# A nanobody against a DUF429 domain protein

## The site and the starting contacts

The most distinctive feature of this site is an exposed phenylalanine on a target loop, a greasy aromatic side chain with an aspartate beside it in sequence. The target is a DUF429 domain-containing protein from the Bacteroidota/Chlorobiota group, and the binder is a nanobody. No binding was measured: the structures and effects described here are all output of a structure prediction model. Whether any of these designs binds in reality is unknown.

Target sequence: MEKIVIGLDLAGNPKNPTGFCVLHDFIGKVKILKTDEEILERIFETNPEVVAIDSPLSLEDRICDRLLKKYGVMPVKLKSIYNLGTRAIHLVEKILTKIDTKIIEVFPTGTAKILGVYSKNYKEKQNLIKDKLSIRFKEDLTKDELDSVLCALTGLLYMSNLTQDLGDEKGKITIPLEKNTETTIIKIQSMNIFVEKWV

Starting nanobody sequence: QVQLVESGGGLVQPGGSLRLSCVDSRSTLSKYFANWYRQAPGKERELVAALNIFDNPAYADSVKGRFTISRDNAKNTVYLQMRDLKPEDTAVYYCNLELRFSRDPGPWGQGTQVTVSS

Co-folded model of the target and the binder:
């Protein structure tokens, strides 16, 4: 049974680039999108099992933000994060009106830190992902494209029972299991993931 | 319910070799990710080898170059070939099968003991 996962590194402002990754049969294709219309079109076109979004999906005071502060989560009360969340909630409403998919909030920086592939330098981060996770890349990615790969990877791990949800009914963030990370890494390596830009 | 049956463990000297087998009488093996885990006394169970449905393997760093996972779909059998065994490889070894993209953890066998001692 083939499953499709979308990773979305959503920008708060549609004029800024949004990283978009689709994982299908362990082949990832990445693209930069900007408008809500572009994002929705690509999501509907692929009809995914999971959409993993790097954005708040609720605007409440959330315990998940406090629990993940150690990985660098910024709270919803910050204006830029609030605006990002407002956009994401609108997108999710439109998605769920048309297709039956699972929406999860993810945090790609946290995913990278848990899996031991984090770097402030995004080229170094891509090399860590390649070397430690055995994910093959056809070419160098931009920061937003690479973060969308991490979002999609988190969604893939969710489907493989290799994640945990932190938070409560006011908001949950999905992260890789913090225990037994070597197991998660070995399973990612066995998947033999390949990533290229979507033309 | 049918259980996975591991075999091939035993006592071996350091540097020796063993081949573990795992048979599942109910499953069509080709549809599953195959895994070998091990558990030493007082330690948590750890994954040592995984094989995806396309026979792409991955290994824990501690066993790379020494262990080889494989399968024979006609015999519904998964193998773990272990070479250059070390005392730290002493553990009960378990095989586990899981469907791709299933949140169901799948069944476990009773395991087979491997003891590496001089």
């Amino acid at each position: 049974m083939e499953k499709i996962v979308i990773g979305l590194d959503l920008a708060g402002n549609p004029k800024n680039p949004t990283g978009f990754c689709v994982l299908h049969d362990f082949i990832g294709k990445v693209k930069i999108l900007k408008t809500d219309e572009e994002i929705l079109e690509r999501i509907f076109e692929t009809n995914p099992e999971v959409v993993a979004i790097d954005s708040p999906l609720s605007l409440e005071d959330r315990i998940c933000d406090r629990l993940l502060k150690k990985y660098g989560v910024m709270p919803v009360k910050l204006k830029s994060i609030y605006n990002l969340g407002t956009r994401a909630i609108h997108l999710v409403e439109k998605i769920l009106t048309k297709i039956d998919t699972k929406i999860i909030e993810v945090f790609p920086t946290g995913t990278a830190k848990i899996l031991g592939v984090y770097s402030k330098n995004y080229k170094e981060k891509q090399n860590l992902i390649k070397d430690k996770l055995s994910i093959r890349f056809k070419e160098d990615l931009t920061k937003d494209e690479l973060d969308s790969v991490l979002c999609a990877l988190t969604g893939l791990l969710y489907m493989s029972n290799l994640t945990q949800d932190l938070g409560d009914e006011k908001g949950k963030i999905t992260i890789p299991l913090e225990k037994n990370t070597e197991t998660t890494i070995i399973k990612i390596q066995s998947m033999n993931i390949f990533v290229e830009k979507w033309v | 319910q049918v259980q996975l049956v591991e075999s091939g463990g035993g006592l071996v000297q350091p540097g020796g070799s063993l081949r573990l087998s795992c048979v599942d009488s109910r499953s069509t093996l080709s549809k599953y990710f195959a895994n070998w885990y091990r558990q030493a006394p007082g330690k948590e169970r750890e994954l040592v080898a995984a094989l995806n449905i396309f026979d792409n393997p991955a290994y824990a760093d501690s066993v790379k170059g020494r262990f080889t996972i494989s399968r024979d779909n006609a015999k519904n059998t998964v193998y773990l070939q272990m070479r250059d065994l070390k005392p730290e490889d002493t553990a009960v070894y378990y095989c586990n099968l899981e469907l791709r993209f299933s949140r169901d953890p799948g069944p476990w066998g009773q395991g087979t003991q491997v003891t590496v001692s001089s």

Residues are numbered sequentially along each chain, not by an antibody scheme. The phenylalanine is F26 of the target, and its neighbour is D25. Around them lie the target's K3, the stretch from L156 to N161, and a helix carrying T183, I186, K187, Q189 and S190, which leads on to M191 and N192.

The starting nanobody meets this surface mainly with CDR2 and CDR3. Binder L47 and A58 pack along the helix, while N52 and N56 hydrogen-bond to its backbone near S190. In CDR3, E98 forms a salt bridge with target K187, R100 another with target D25, F101 packs on K3, F26, L156 and M159, and R103 holds Y158 and N161. F33 in CDR1 also packs on F26. This design is the first reference.

## CDR2, CDR1 and the lysine helix

When N52→K + Y59→R + S102→D is introduced into the reference, binding to the target is predicted to weaken greatly. In the reference, N52 hydrogen-bonds to the backbone of target S190 and packs on it, Y59 lightly touches I186 and Q189, and S102 grazes M159 and S160. The model no longer places the edited binder with confidence, so no new contacts can be read. A plausible reason is charge: two of the edits add positive side chains near target K187. The three edits are not separated, and the reference stays.

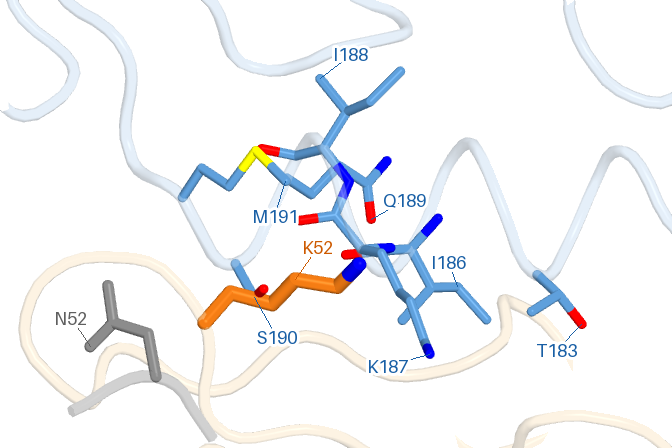
In this close-up of N52→K, laid onto the earlier design's pose, the old side chain is gray, the new one orange and the target's residues blue, including K187, Q189 and S190. Here and below, any dashes link polar atoms that lie close in one sampled model; the text goes by what most predictions agree on, which may be fewer bonds.

If the binder is given N35→E + R100→S, it will likely bind the target much worse. N35, in CDR1, only brushes target K187, whereas R100 forms the salt bridge with D25. Serine is too short and uncharged to replace that arginine, and E35 puts a second acid near a lysine already paired with binder E98. Either change may contribute, but the predicted pose is too uncertain to say which. The reference is unchanged.

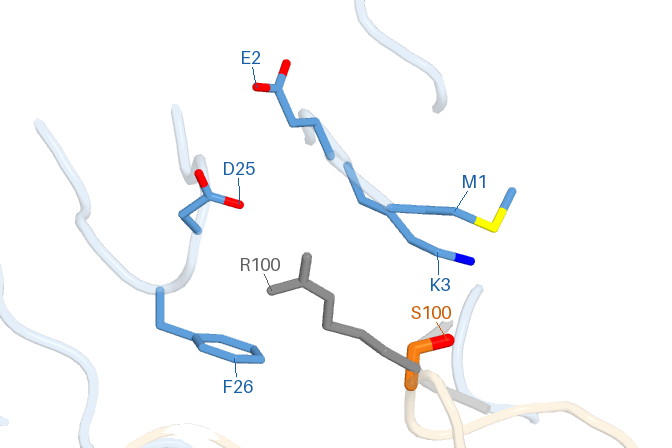
Close-up of R100→S, with target residues K3, D25 and F26 among those drawn.

## The D25 corner

For binding to the target, R100→Y + D104→E is predicted to be beneficial. The salt bridge between R100 and target D25 disappears, and Y100 makes no steady contact in its place. E104 now lightly touches target N161, which D104 did not reach, and binder F33 gains packing on M191. D61 in the framework also gives up its contacts with target E182, a backbone hydrogen bond and an awkward closeness of like charges. These modest shifts do not clearly explain the gain. They do suggest that the D25 salt bridge is dispensable in this setting. Both edits are carried forward, and the design holding them becomes the reference.

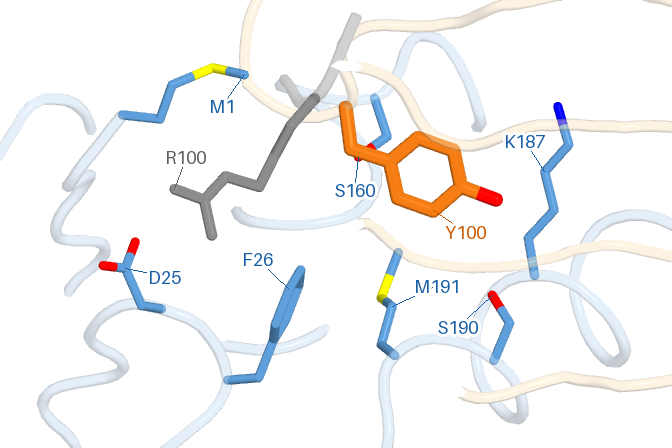
Close-up of R100→Y, with target residues D25, F26, K187 and M191 among those drawn.

The Y100→R + F101→G + E104→D variant's binding to the target is predicted to underperform the reference by a wide margin. Two of these edits restore starting residues; the new one is glycine at 101, where F101 packs on target K3, L156 and M159. Glycine has no side chain with which to cover those residues, a likely contributor to the loss. The edited side chains have no reliable placement, however, and the three edits fall together. The candidate is set aside.

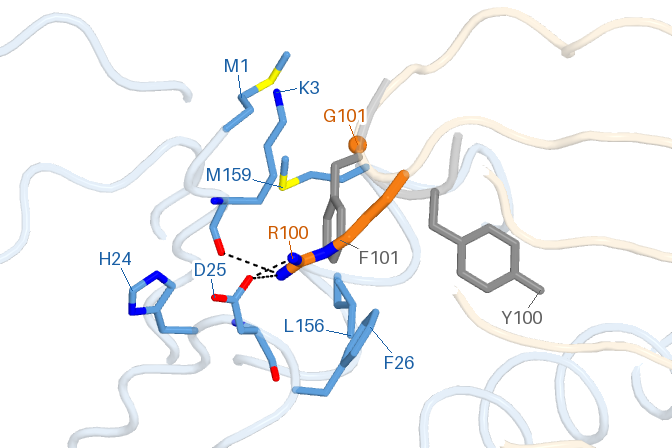
Close-up of Y100→R and F101→G, with target residues K3, D25, F26, L156 and M159 among those drawn.

## The CDR2 turn and CDR1

With D55→G as the only edit, the computed verdict on binding is beneficial. Position 55 sits in CDR2 and has no steady target contact either before or after the edit. The one recorded change elsewhere is a loss, as binder F33 no longer packs on target M191. The contacts therefore do not explain the improvement. Glycine removes a negative charge and frees the backbone, but any link between that and the outcome is a guess. G55 joins the reference.

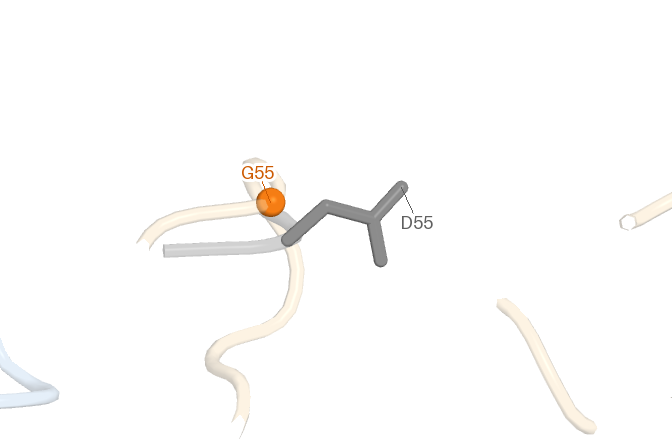
Close-up of D55→G, where no target residue is close enough to be drawn.

When F33→N + N52→L + R103→Q is introduced into the reference, binding to the target is expected to weaken greatly. N33 loses the packing that F33 had on target F26. L52 reaches F26 and M191 as well as S190, and its own backbone now hydrogen-bonds to S190. R103 is the residue that holds Y158 and N161; Q103 keeps only packing on M159 and a backbone hydrogen bond to N161. Losing the long, charged arginine is a reasonable suspect, though the trio is never separated. N56 also rearranges its hydrogen bonds, and Y37 loses its bond to K187. The reference stands.

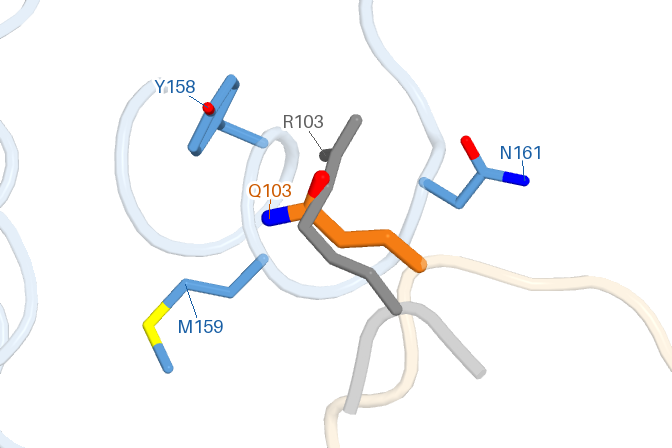
Close-up of R103→Q, with target residues Y158, M159 and N161 drawn.

If the binder is given T28→E + F33→D + F101→L, it will likely bind the target better. E28 touches nothing on the target, as T28 did before it. D33 abandons the packing on target F26, but binder F54 in CDR2 now packs there instead. L101 keeps the contacts of F101 with K3, F26 and L156, which suggests that a greasy side chain matters here more than an aromatic one. Y100 gains a hydrogen bond to target D25, while its packing on M191 and the bond from Y37 to K187 are lost. Credit belongs to the set, not to any one edit. All three edits enter the reference.

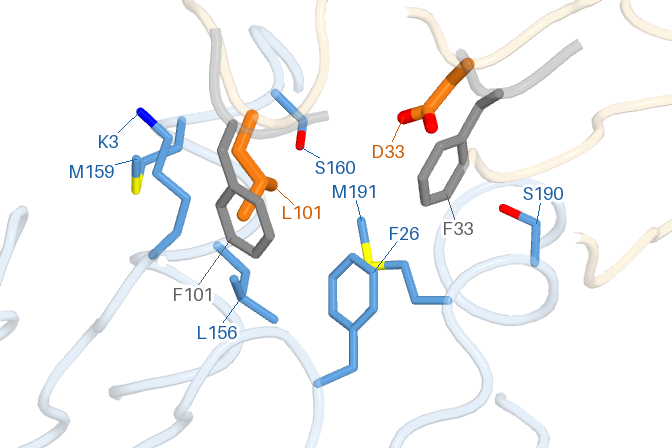
Close-up of F101→L and F33→D, with target residues K3, F26, L156, M159 and M191 among those drawn.

## CDR3 beside K3 and N161

For binding to the target, S102→R + E104→G is predicted to be strongly detrimental. S102 lightly touches M159 and N161, whereas R102 brings its positive charge close to target K3, also positive. That repulsion is a likely part of the problem. G104 still brushes N161 as E104 did, but neighbouring R103 loses a hydrogen bond to N161. The pair is not carried forward.

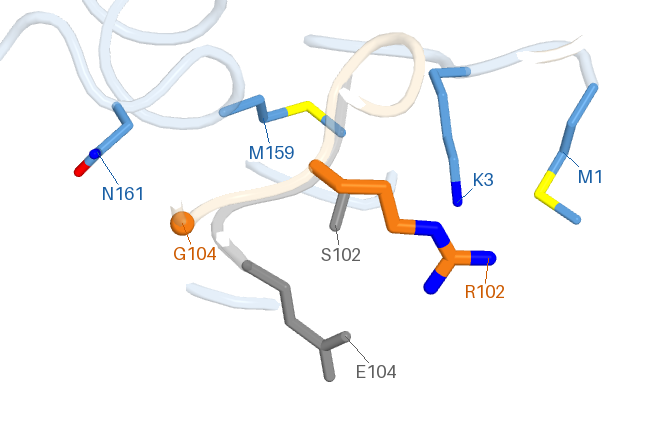
Close-up of S102→R and E104→G, with target residues M1, K3, M159 and N161 drawn.

The N56→D + Y59→H + Y100→L variant's binding to the target is predicted to underperform the reference by a large margin. D56 still packs on target N192 and even adds a hydrogen bond to it, and H59 touches I186 and Q189 as lightly as Y59 did. The visible loss is at 100: Y100 packs on K3 and F26 and hydrogen-bonds to D25, while L100, with no polar group, keeps only F26. That may contribute, but the contacts do not settle which edit is responsible. The reference remains.

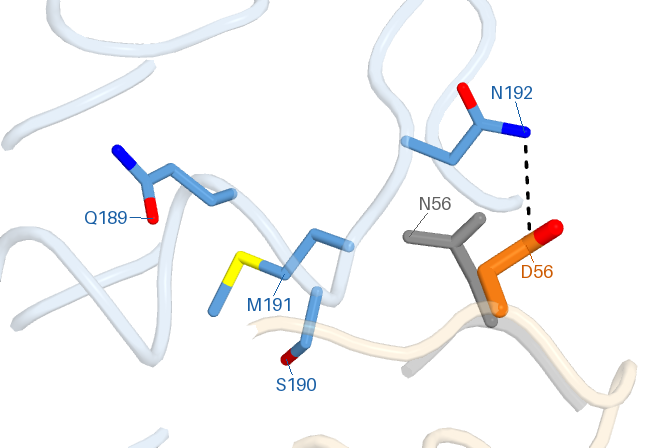
Close-up of N56→D, with target residues Q189, S190, M191 and N192 drawn.

## Position 100 and the outer edge of CDR1

With Y100→S tested alone, the computed verdict on binding is inconsequential. S100 gives up the packing on target K3 and F26 and the hydrogen bond to D25, settling against M1 instead. R103 adds a backbone-to-backbone hydrogen bond with M159, which may offset part of the loss. This makes Y100 look replaceable, and it weakens the case for blaming the previous candidate's fall on its lost tyrosine contacts alone. With no clear gain, the reference keeps Y100.

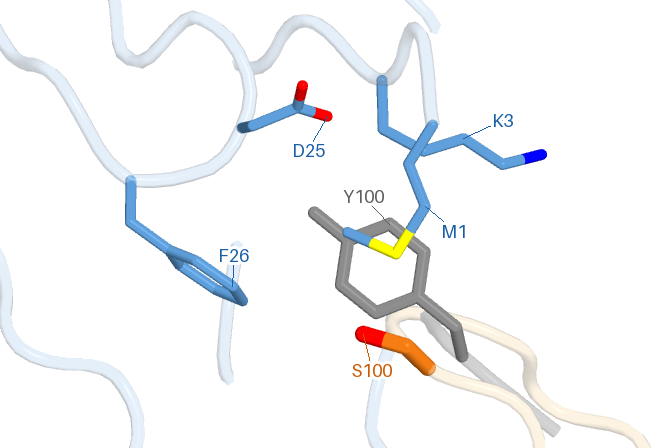
Close-up of Y100→S, with target residues M1, K3, D25 and F26 drawn.

When N56→E + Y100→W + S102→N is introduced into the reference, binding to the target is predicted to weaken greatly. N56 packs on target N192, Y100 spans K3, F26 and D25, and S102 lies lightly against M159 and N161. All three replacements are larger, so crowding is a possible cause, but the model gives no dependable position for any of them. Nothing is carried forward.

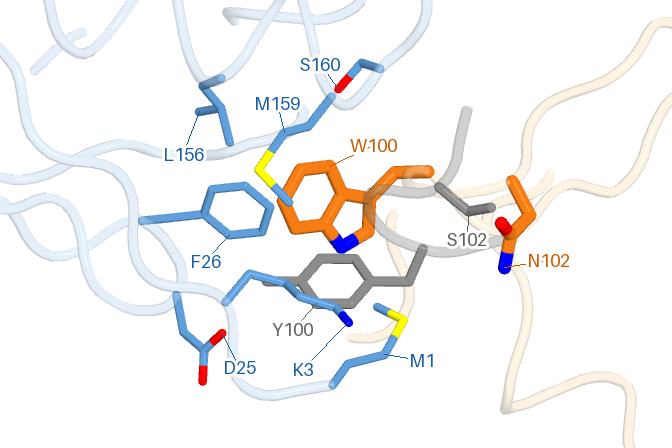
Close-up of Y100→W and S102→N, with target residues K3, D25, F26, L156 and M159 among those drawn.

If the binder is given K31→S, it will likely bind the target no differently. K31 lies in CDR1 without steady target contact, and S31 finds none either. Swapping a long positive side chain for a small polar one should matter little where the target is out of reach. K31 stays in the reference.

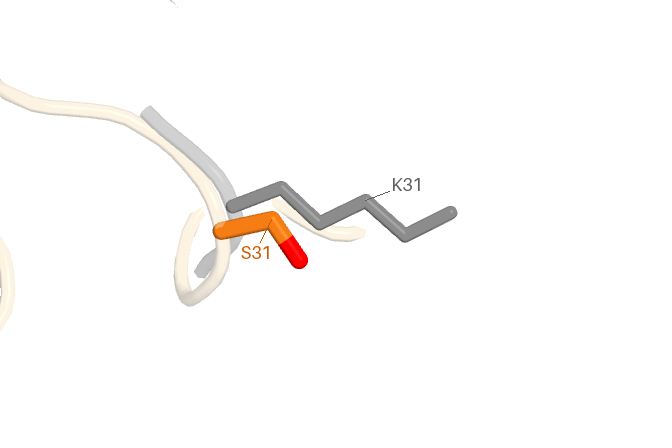
Close-up of K31→S, where no target residue is close enough to be drawn.

## CDR3 against F26 and M159

For binding to the target, Y100→R + L101→G + E104→D is predicted to be strongly detrimental. This time the pose can be read. R100 forms a salt bridge with target D25 and packs on F26, but G101 merely touches M159 where L101 packed on K3, F26 and L156. D104 loses its light contact with N161, and R103 no longer packs on M159. The likeliest reading is that one salt bridge does not repay the greasy contact lost at 101. The reference is kept.

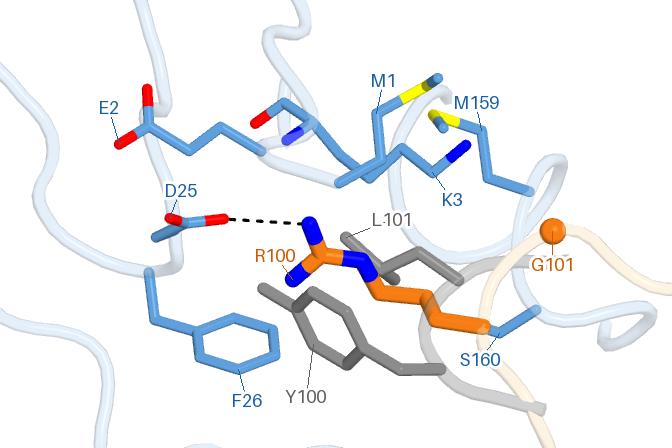
Close-up of Y100→R and L101→G, with target residues K3, D25, F26, M159 and S160 among those drawn.

The D33→F + Y100→R + L101→G variant's binding to the target is predicted to underperform the reference, again by a wide margin. D33 makes no steady contact, so F33 could in principle offer F26 an aromatic partner once more. The edited residues have no trustworthy placement, though, and any such benefit does not rescue the set. The loss of the side chain at 101 is again a plausible contributor. The reference is untouched.

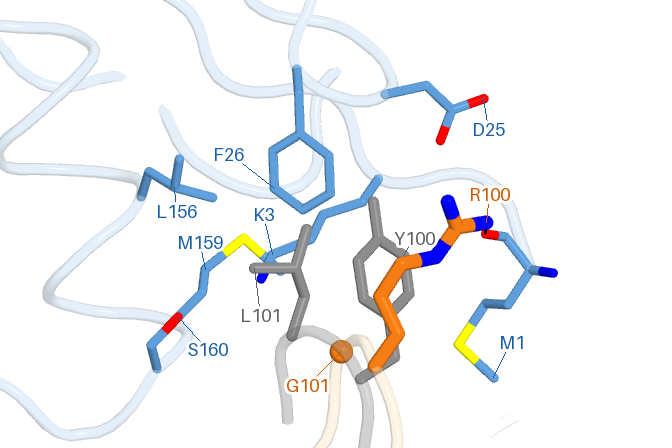
Close-up of Y100→R and L101→G in the variant that also carries D33→F, with target residues K3, D25, F26, L156 and M159 among those drawn.

With S102→T as the sole edit, the computed verdict on binding is detrimental, plainly though not drastically. T102 keeps the light touches on target M159 and N161 and adds one on K3, so the contact list does not explain the drop. Threonine is slightly bulkier than serine, and crowding at this spot is a tentative explanation. S102 is retained.

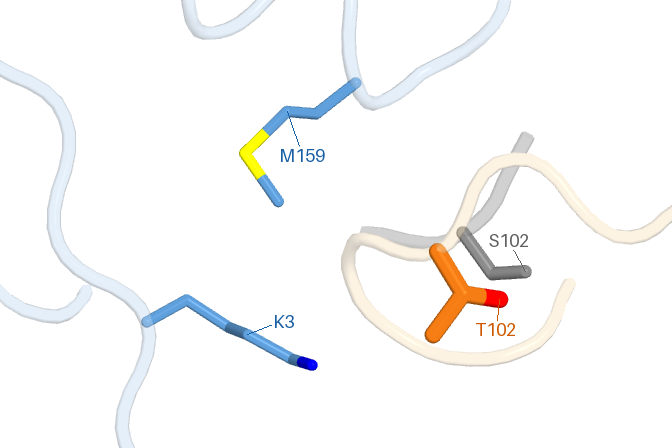
Close-up of S102→T, with target residues K3 and M159 drawn.

## The assembled interface

The overall best is therefore the reference formed when T28→E + F33→D + F101→L joined the earlier R100→Y + D104→E and D55→G. It is predicted to bind far better than the starting design, and its modelled interface is confident.

Best design sequence: QVQLVESGGGLVQPGGSLRLSCVDSRSELSKYDANWYRQAPGKERELVAALNIFGNPAYADSVKGRFTISRDNAKNTVYLQMRDLKPEDTAVYYCNLELYLSREPGPWGQGTQVTVSS

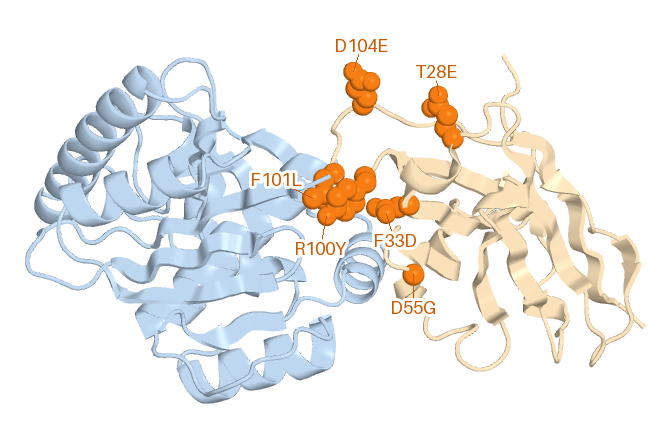
The whole final complex, with the target pale blue, the binder pale orange and the side chains that differ from the start shown as orange spheres.

## What this target wants from a binder

The predictions favor a greasy side chain at binder position 101, set against target K3, F26 and L156. Phenylalanine and leucine both serve there, while every candidate with glycine falls far behind, although each also carries arginine at 100. F26 welcomes a second hydrophobic partner, and F54 can supply it when position 33 does not.

Position 100 is tolerant. Tyrosine packs on K3 and F26 and bonds to D25, yet serine alone does about as well. A salt bridge to D25 is no substitute for packing at 101.

Position 102 favors a small serine. Threonine alone is predicted to be worse, and aspartate, arginine and asparagine all appear in candidates that fall far, though never alone. R103 is best kept for its hold on Y158 and N161; its only replacement comes in a losing set, so that advice is provisional.

Along the helix, L47 and A58 supply greasy contact and E98 pairs with K187. None of these three is tested by an edit, so their value is inferred from the contacts alone. N52 and N56 suit the polar stretch from S190 to N192, and every candidate that changes either is much worse, always with other edits present.

Away from the target, G55 helps for reasons the contacts do not show, and position 31 hardly matters. The main things to avoid are an empty position 101, added bulk or charge at 102, and extra positive charge near K3 or K187.